The target is heterocyst frequency control protein PatD from Oscillatoriales.

Target sequence: MLTKEFHKAIAQFRQSLEKLQKTMVSDQSDVNQMTEAFGEVQTVFESRIMQLCDSDSQLQLQSYITETHKQMRLLGLDLRFLKASRHSATTRERLASMRDRISILIGYSTVVLDKTID

Starting binder: SEVEEERIKETIELMEQLKDDLKELISLYGPEGARKTNIEMTIEFLKYMKIHLEDVIKQLEEALQ

Predicted starting complex, target first:
């Protein structure tokens, strides 16, 4: 189903998401560390995942790229507005939203990675 | 004050970023099958800004007290 190149790209992307997820585990989350880890996720997304469009792509891979792109845009919004938040309730909601989106993105990647390498 | 000025500068930066995001979404509004998704994304982008603007307005109104 997936080529080795596609599988490697998606695995690298999932690894970057897992690094970002780790920055958000404790109450002492550092926004600078989150921003750095998100920058890596964004770089891998743009350089590897967005480059997976070709004529050999199955509909499921196209759906993965489309849904992942949507979640990446929303995750970027979460981070931008988290950095602008001034109230603990708003900050907590933004962090919860970010954690949920990261989990969704890891889940998308995991489902696709479980498919047979072509 | 410096606090209010910083808040306004931050809001301007977020508005510039939102402008770029919306321009990108508009460029995607051609395909018949993607229209609903693009509308949903536009709504989410606007909701994030709405919440931020409500916070800033409240902060500035409190500063007038």
């Amino acid at each position: 189903m997936l080529t080795k190149e596609f599988h490697k790209a998606i695995a690298q992307f999932r690894q970057s998401l897992e690094k970002l997820q780790k920055t958000m585990v404790s109450d002492q989350s550092d926004v600078n560390q989150m921003t750095e880890a998100f920058g890596e996720v964004q770089t891998v997304f743009e350089s590897r995942i967005m480059q997976l469009c070709d004529s050999d792509s199955q509909l499921q891979l196209q759906s993965y790229i489309t849904e992942t792109h949507k979640q990446m845009r929303l995750l970027g919004l979460d981070l931008r507005f988290l950095k602008a938040s001034r109230h603990s309730a708003t900050t907590r909601e933004r962090l919860a939203s970010m954690r949920d989106r990261i989990s969704i993105l890891i889940g998308y990647s995991t489902v696709v990675l479980d498919k047979t390498i072509d | 004050s410096e606090v209010e000025e910083e808040r306004i500068k931050e809001t301007i930066e977020l508005m510039e970023q939102l402008k770029d995001d919306l321009k990108e979404l508009i460029s995607l509004y051609g395909p018949e099958g993607a229209r609903k998704t693009n509308i949903e994304m536009t709504i989410e982008f606007l909701k994030y800004m709405k919440i931020h603007l409500e916070d800033v307005i409240k902060q500035l109104e409190e500063a007038l007290q």

Every structure here is computed and every binding effect is a prediction, not a measurement.

## Candidate 1: Leu14, Gln17, Met41

The binder takes phenylalanine in place of Leu14, glutamate in place of Gln17 and glutamine in place of Met41. On its first helix, Leu14 rests against target Arg80 and Phe81, and Gln17 hydrogen-bonds to that arginine. On its second, Met41 lies against target Lys70, Arg73 and Leu74.

Following these changes, predicted binding is reduced. No reliable pose emerges, and the blame cannot be divided.

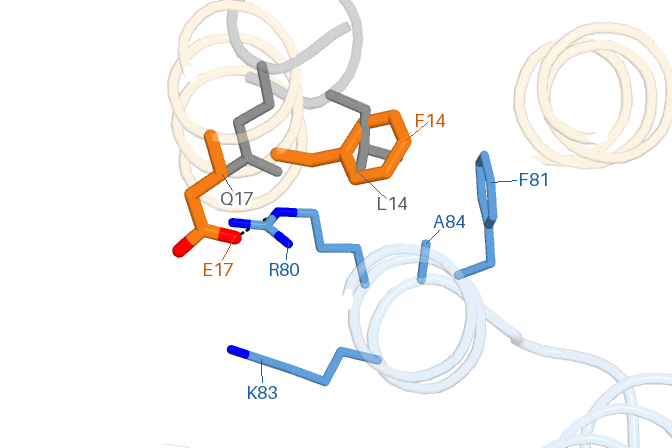
Phenylalanine in place of Leu14 and glutamate in place of Gln17, with old side chains gray, new ones orange, and target residues, including Arg80 and Phe81, blue. The close-ups each come from a single predicted structure, whose polar contacts are dashed; some don't hold up in repeat predictions, and the text doesn't count them.

## Candidate 2: Glu10, Met41, Met49

Glutamine goes in place of both Glu10 and Met41, and tyrosine in place of Met49. Glu10 forms a salt bridge with target Arg86, while the methionines meet the target around Leu74 and at Phe81, respectively.

With this trio, predicted binding suffers greatly. The binder's placement is uncertain, so contacts cannot explain the loss.

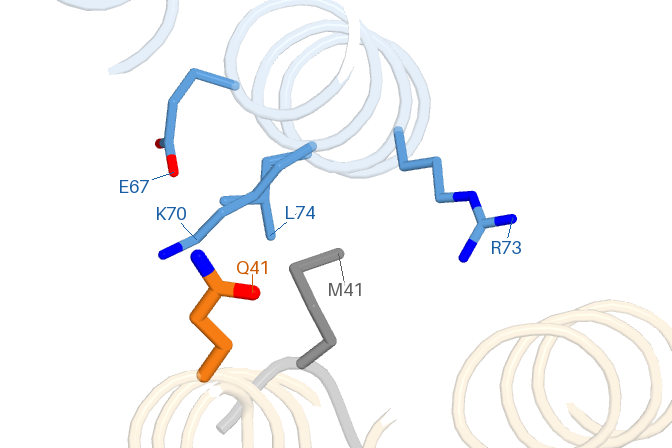
Glutamine in place of Met41, overlaid on the earlier pose near target Lys70, Arg73 and Leu74.

## Candidate 3: Arg7, Leu14, Leu25

This candidate has valine in place of Arg7, isoleucine in place of Leu14 and phenylalanine in place of Leu25. Arg7 hydrogen-bonds to the backbone of target Ala84, Leu14 touches target Arg80 and Phe81, and Leu25 grazes target Arg73.

The combination is predicted to be highly unfavorable, and no dependable pose results. Valine and isoleucine branch near the backbone and may weaken the helix, but no change is isolated.

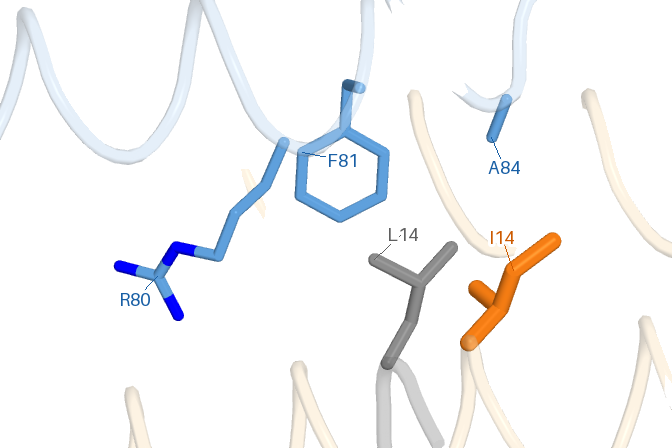
Isoleucine in place of Leu14, overlaid on the earlier pose near target Arg80, Phe81 and Ala84.

## Candidate 4: Asp55

Lysine goes in place of Asp55, a second-helix residue that only brushes target His87 and Thr90.

Modelled with the target, this variant seems a much weaker binder. Without a trustworthy pose the reason is tentative, but a positive charge may be unwelcome near target Arg86 and Arg94.

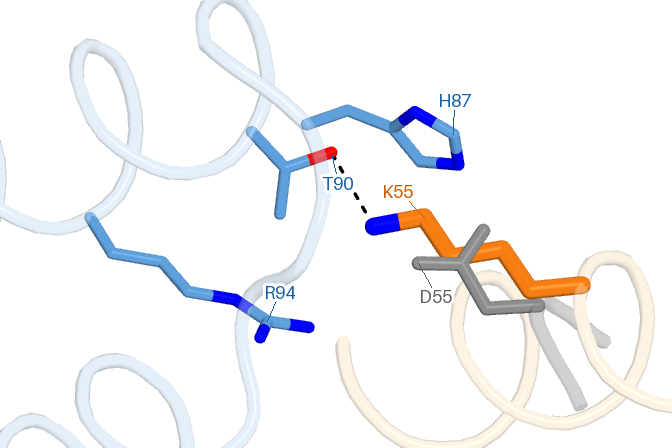
Lysine in place of Asp55, with target His87, Thr90 and Arg94.

## Candidate 5: Leu28

Arginine goes in place of Leu28, which sits on the first helix and scarcely reaches target Arg73.

The result is predicted to bind far more tightly than the starting design and becomes the running best. Arg28 lies against target Met50 and hydrogen-bonds to its backbone. The long side chain probably adds an anchor that leucine, with no side-chain donor, cannot supply.

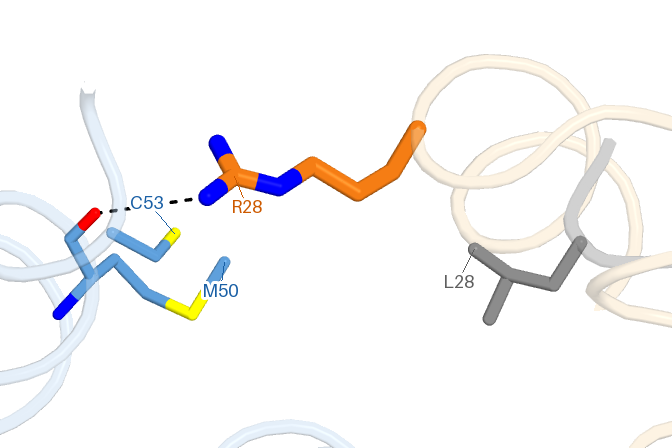
Arginine in place of Leu28 near target Met50 and Cys53, with the old binder overlaid on the new pose.

## Candidate 6: Arg7, Arg28, Asp55

The changes are valine in place of Arg7, leucine in place of Arg28 and lysine in place of Asp55. In the running best, the arginines hydrogen-bond to the target backbone at Ala84 and Met50, and Asp55 to target His87.

This mutant's predicted binding is greatly diminished, and its pose is unresolved. That fits the separate results at positions 28 and 55, though valine's share is unknown.

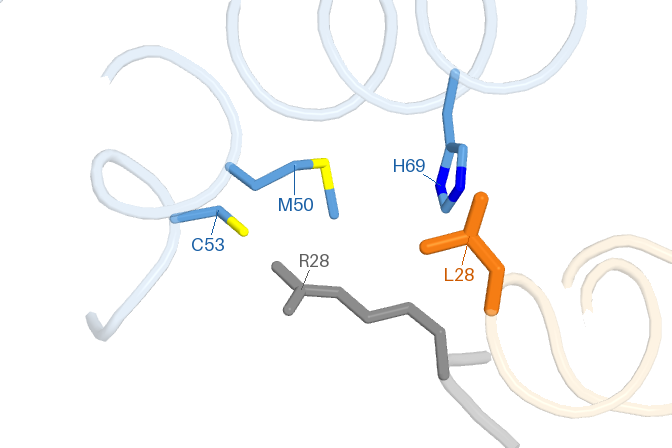
Leucine in place of Arg28, overlaid on the earlier pose near target Met50, Cys53 and His69.

## Candidate 7: Isoleucine at 21

Isoleucine goes in place of Asp21, a first-helix residue that leans on target Arg73 and forms a salt bridge with it.

Following this change, predicted binding is sharply reduced. Ile21 touches target Arg73 and Leu77, while binder Glu24 loses its hydrogen bond to target His69. In these surroundings, nonpolar contact apparently fails to repay the lost polar interactions.

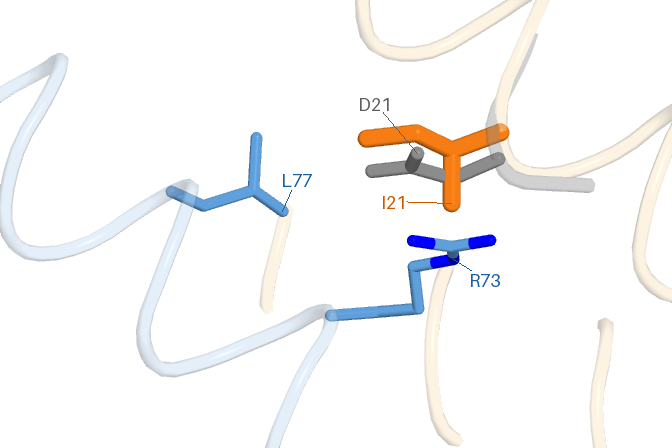
Isoleucine in place of Asp21, with target Arg73 and Leu77.

## Candidate 8: Tyrosine at 21

Next comes tyrosine in place of Asp21, the charge partner of target Arg73.

With tyrosine here, predicted binding suffers badly. The ring only skims target Arg73 and Leu77, and binder Glu24 again loses its hydrogen bond. The salt bridge seems to be traded for very little packing.

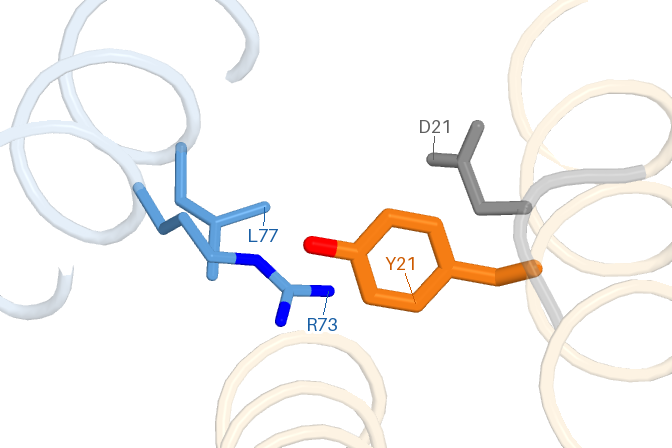
Tyrosine in place of Asp21 near target Arg73 and Leu77, with the old binder overlaid on the new pose.

## Candidate 9: Glutamate at 21

Glutamate in place of Asp21 lengthens the acid facing target Arg73 by one carbon.

The change is predicted to be unfavorable, though less so than the previous two. Glu21 keeps the salt bridge but no longer nestles against the arginine, and binder Glu24 and Leu25 lose contacts with target His69. Fit appears to matter alongside charge.

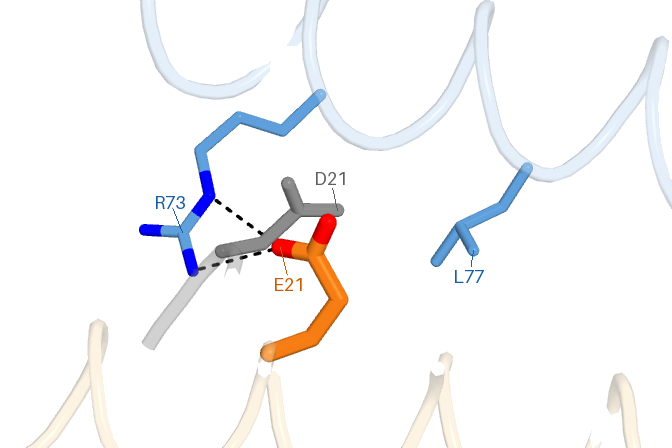
Glutamate in place of Asp21, with target Arg73 and Leu77.

## Candidate 10: Arg28

Glutamate in place of Arg28 reverses the charge of the residue bonded to the backbone of target Met50.

In the modelled complex, this variant seems a far weaker binder. Glu28 pairs with target Arg73, while binder Asp21 switches to target Arg80. The new salt bridge probably cannot make up for the backbone anchor.

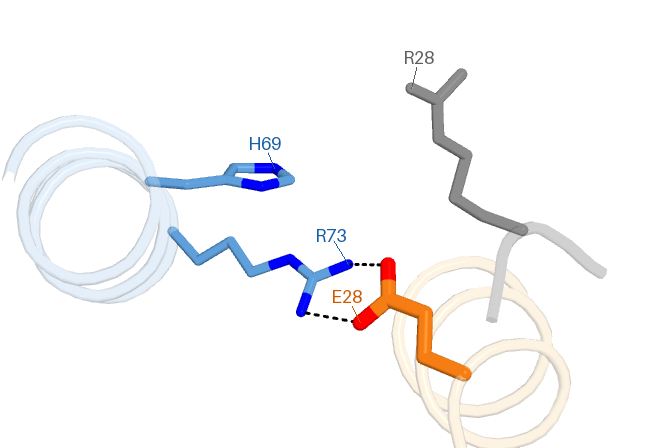
Glutamate in place of Arg28 near target His69 and Arg73, with the old binder overlaid on the new pose.

## Candidate 11: Glu40

Phenylalanine goes in place of Glu40, which forms a salt bridge from the second helix to target Lys70.

The resulting design is predicted to bind much more loosely than the running best. Phe40 settles against target Leu74 instead, suggesting that pairing with the lysine is worth more than extra hydrophobic contact.

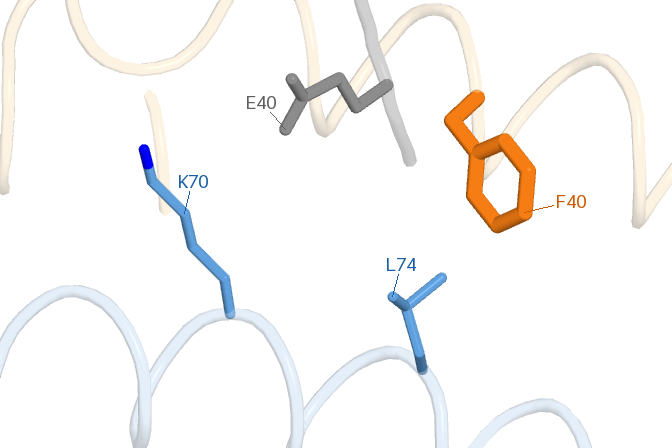
Phenylalanine in place of Glu40, with target Lys70 and Leu74.

## Candidate 12: Leu14

Methionine goes in place of Leu14, which sits against target Arg80 and Phe81.

The mutant's predicted binding is essentially preserved. Met14 touches the same pair, and binder Glu13 gains a salt bridge to target Arg80. Either similarly sized nonpolar side chain seems adequate, and leucine stays.

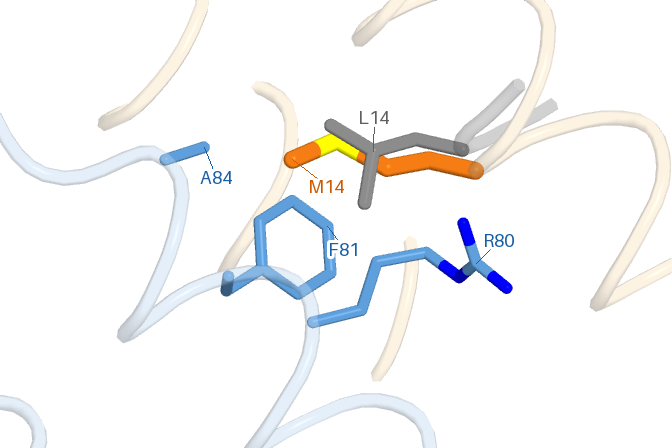
Methionine in place of Leu14, with target Arg80, Phe81 and Ala84.

## Candidate 13: Gln17

Tryptophan goes in place of Gln17, which touches target Leu77 and Arg80 and hydrogen-bonds to the latter.

Following this change, predicted binding is enhanced, and Trp17 joins Arg28 in the running best. The ring spreads over target Gly76, Leu77 and Arg80, and its broad face plausibly outweighs the lost hydrogen bond. Target Arg73 also gains a hydrogen bond with binder Asn38 and loses its salt bridge to binder Glu24.

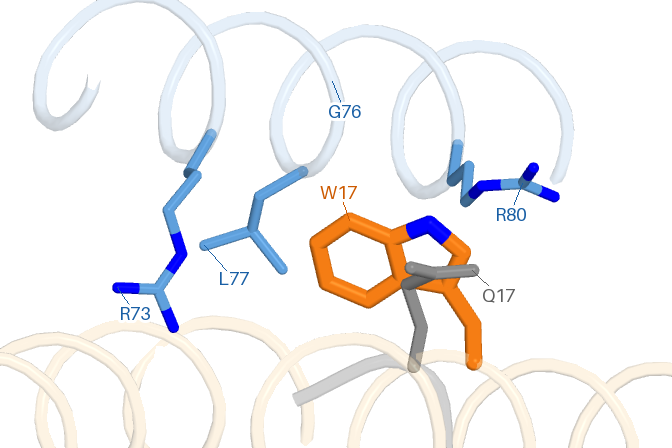
Tryptophan in place of Gln17, with target Gly76, Leu77 and Arg80.

## Candidate 14: Tyr48

Serine goes in place of Tyr48 on the second helix. The tyrosine contacts target Leu77, Asp78, Phe81 and Arg94, and hydrogen-bonds to target Asp78 and Ser97.

With serine here, predicted binding is about the same, and tyrosine stays. Ser48 touches target Phe81 and hydrogen-bonds to target Arg94, while binder Asp55 and Lys58 close against target His87. These contacts may offset the missing ring.

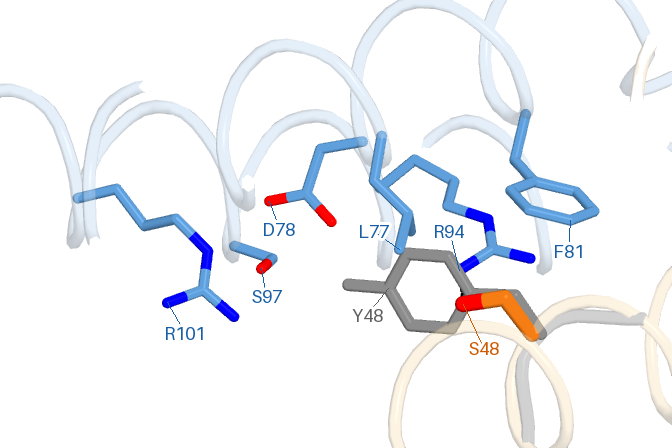
Serine in place of Tyr48, with target Asp78, Phe81, Arg94 and Ser97.

## Candidate 15: Leu25

Phenylalanine goes in place of Leu25, which now rests on target Arg73.

The change has no appreciable predicted effect and is not kept. Phe25 reaches target His69 as well as Arg73, and binder Tyr29 hydrogen-bonds to that histidine. The contacts do not explain why no gain follows.

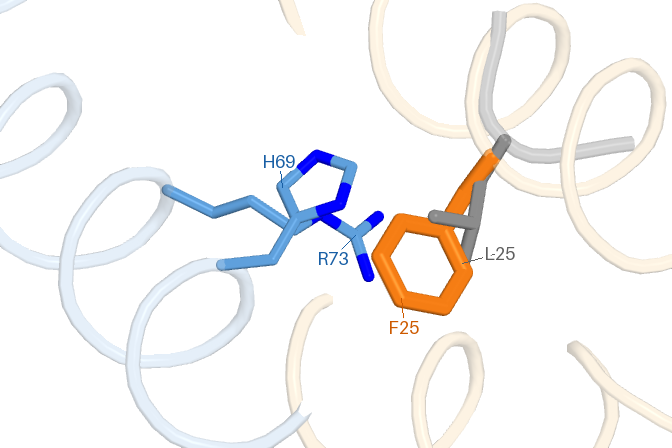
Phenylalanine in place of Leu25, with target His69 and Arg73.

## Candidate 16: Asn38

Serine goes in place of Asn38, the second-helix residue hydrogen-bonded to target Arg73.

As modelled, this variant seems a weaker binder. Ser38 makes no consistent contact with the target, probably because it is too short. New salt bridges from binder Glu24 and Arg28 to target Arg73 and Glu46, respectively, apparently do not compensate.

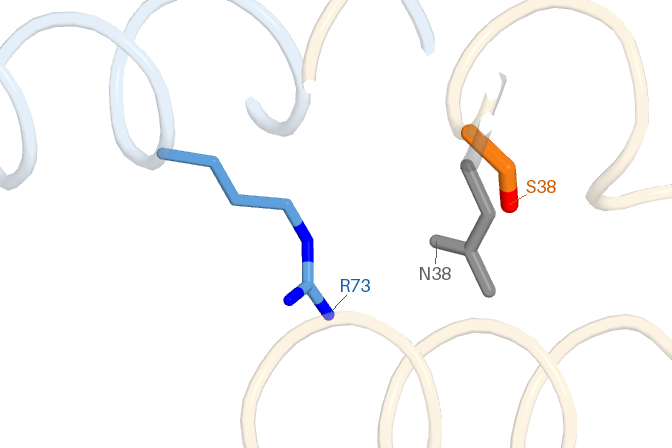
Serine in place of Asn38, with target Arg73.

## Candidate 17: Trp17, Met41, Tyr48

This candidate puts glutamate in place of Trp17, leucine in place of Met41 and serine in place of Tyr48. Trp17 covers target Gly76, Leu77 and Arg80, Met41 meets target Arg73 and Leu74, and Tyr48 occupies the patch around target Phe81.

The result is predicted to bind far more loosely than the running best. Glu17 pairs with target Arg80, Leu41 touches target Lys70 and Leu74, and Ser48 bonds to target Arg94, while binder Arg28 loses its packing against target Met50. Since serine alone is neutral, suspicion falls on the other changes or on the combination.

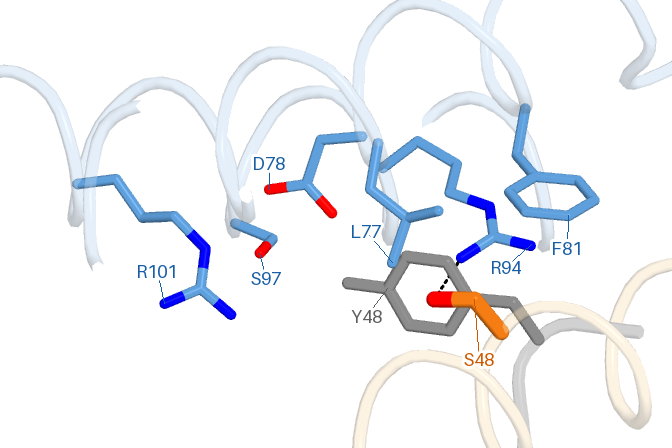
Serine in place of Tyr48, with target Leu77, Phe81 and Arg94.

## Candidate 18: Trp17

Leucine goes in place of Trp17, whose ring spans target Gly76, Leu77 and Arg80.

This mutant's predicted binding is greatly diminished. Leu17 still touches target Leu77 and Arg80, so being nonpolar seems insufficient. A large, flat ring probably covers the arginine better.

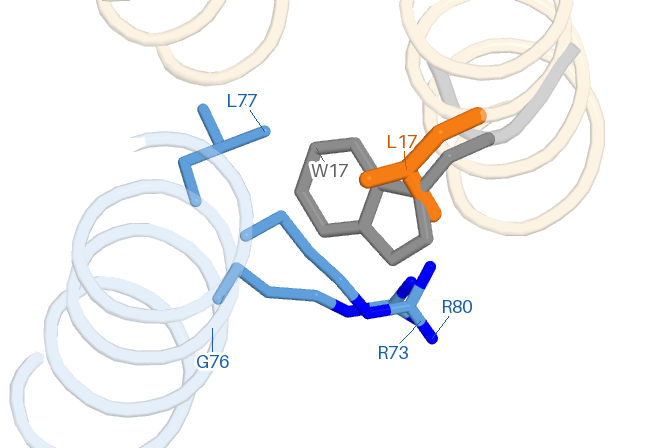
Leucine in place of Trp17, with target Gly76, Leu77 and Arg80.

## Candidate 19: Asp21, Leu25, Tyr48

The changes are isoleucine in place of Asp21, phenylalanine in place of Leu25 and serine in place of Tyr48. Asp21 pairs with target Arg73, Leu25 leans on the same arginine, and Tyr48 hydrogen-bonds to target Asp78 and Ser97.

Following these changes, predicted binding is enhanced, and all three are kept. Ile21 lies against target Arg73 and Leu77, Phe25 against target His69, Lys70 and Arg73, and Ser48 hydrogen-bonds to target Arg94. Binder Glu24 regains its bonds to target His69 and Arg73, although Trp17 now touches only target Arg80 and Asn38 loses its hydrogen bond.

None of these changes helps singly, though isoleucine's lone test lacks Trp17. Ile21 and Phe25, a helical turn apart, may form a shared nonpolar surface while Glu24 supplies the charge pairing, but the credit belongs to the set.

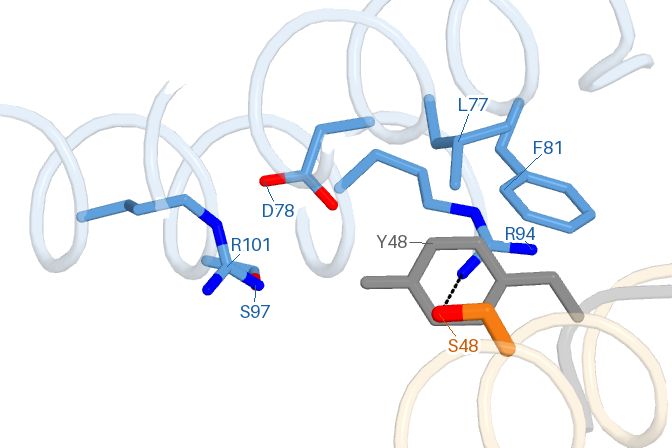
Serine in place of Tyr48, with target Asp78, Phe81 and Arg94.

## What the target favors

Candidate 19 is the best overall and is predicted to bind far better than the start. It carries Trp17, Ile21, Phe25, Arg28 and Ser48.

Final binder: SEVEEERIKETIELMEWLKDILKEFISRYGPEGARKTNIEMTIEFLKSMKIHLEDVIKQLEEALQ

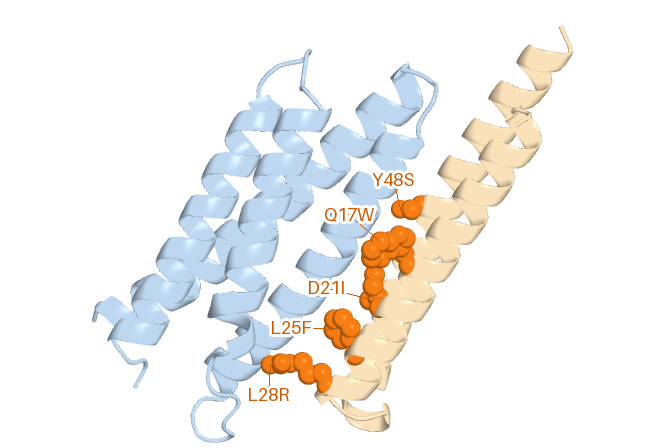
The final complex, with the target pale blue, the binder pale orange and side chains that differ from the start as orange spheres.

The predictions favor a binder that covers target Leu74, Leu77 and Phe81 with nonpolar side chains, here Leu14, Ile21, Met41, Phe45 and Met49. The clearest individual gains come from binder Arg28, reaching the backbone of target Met50, and binder Trp17, lying on target Arg80. Around this core, the largely positive target surface favors acids: binder Glu40 for target Lys70, binder Asp55 near target His87, and binder Asp21 or Glu24 for target Arg73. Binder position 14 accepts leucine or methionine, and position 48 tyrosine or serine.

In the binder, the predictions disfavor reversing the charge at 28 or 55, shrinking 17 or 38, and trading the acid at 40 for a ring. Isoleucine at 21 is favored only in the design that also carries Trp17, Phe25 and Ser48, so it should be judged together with them.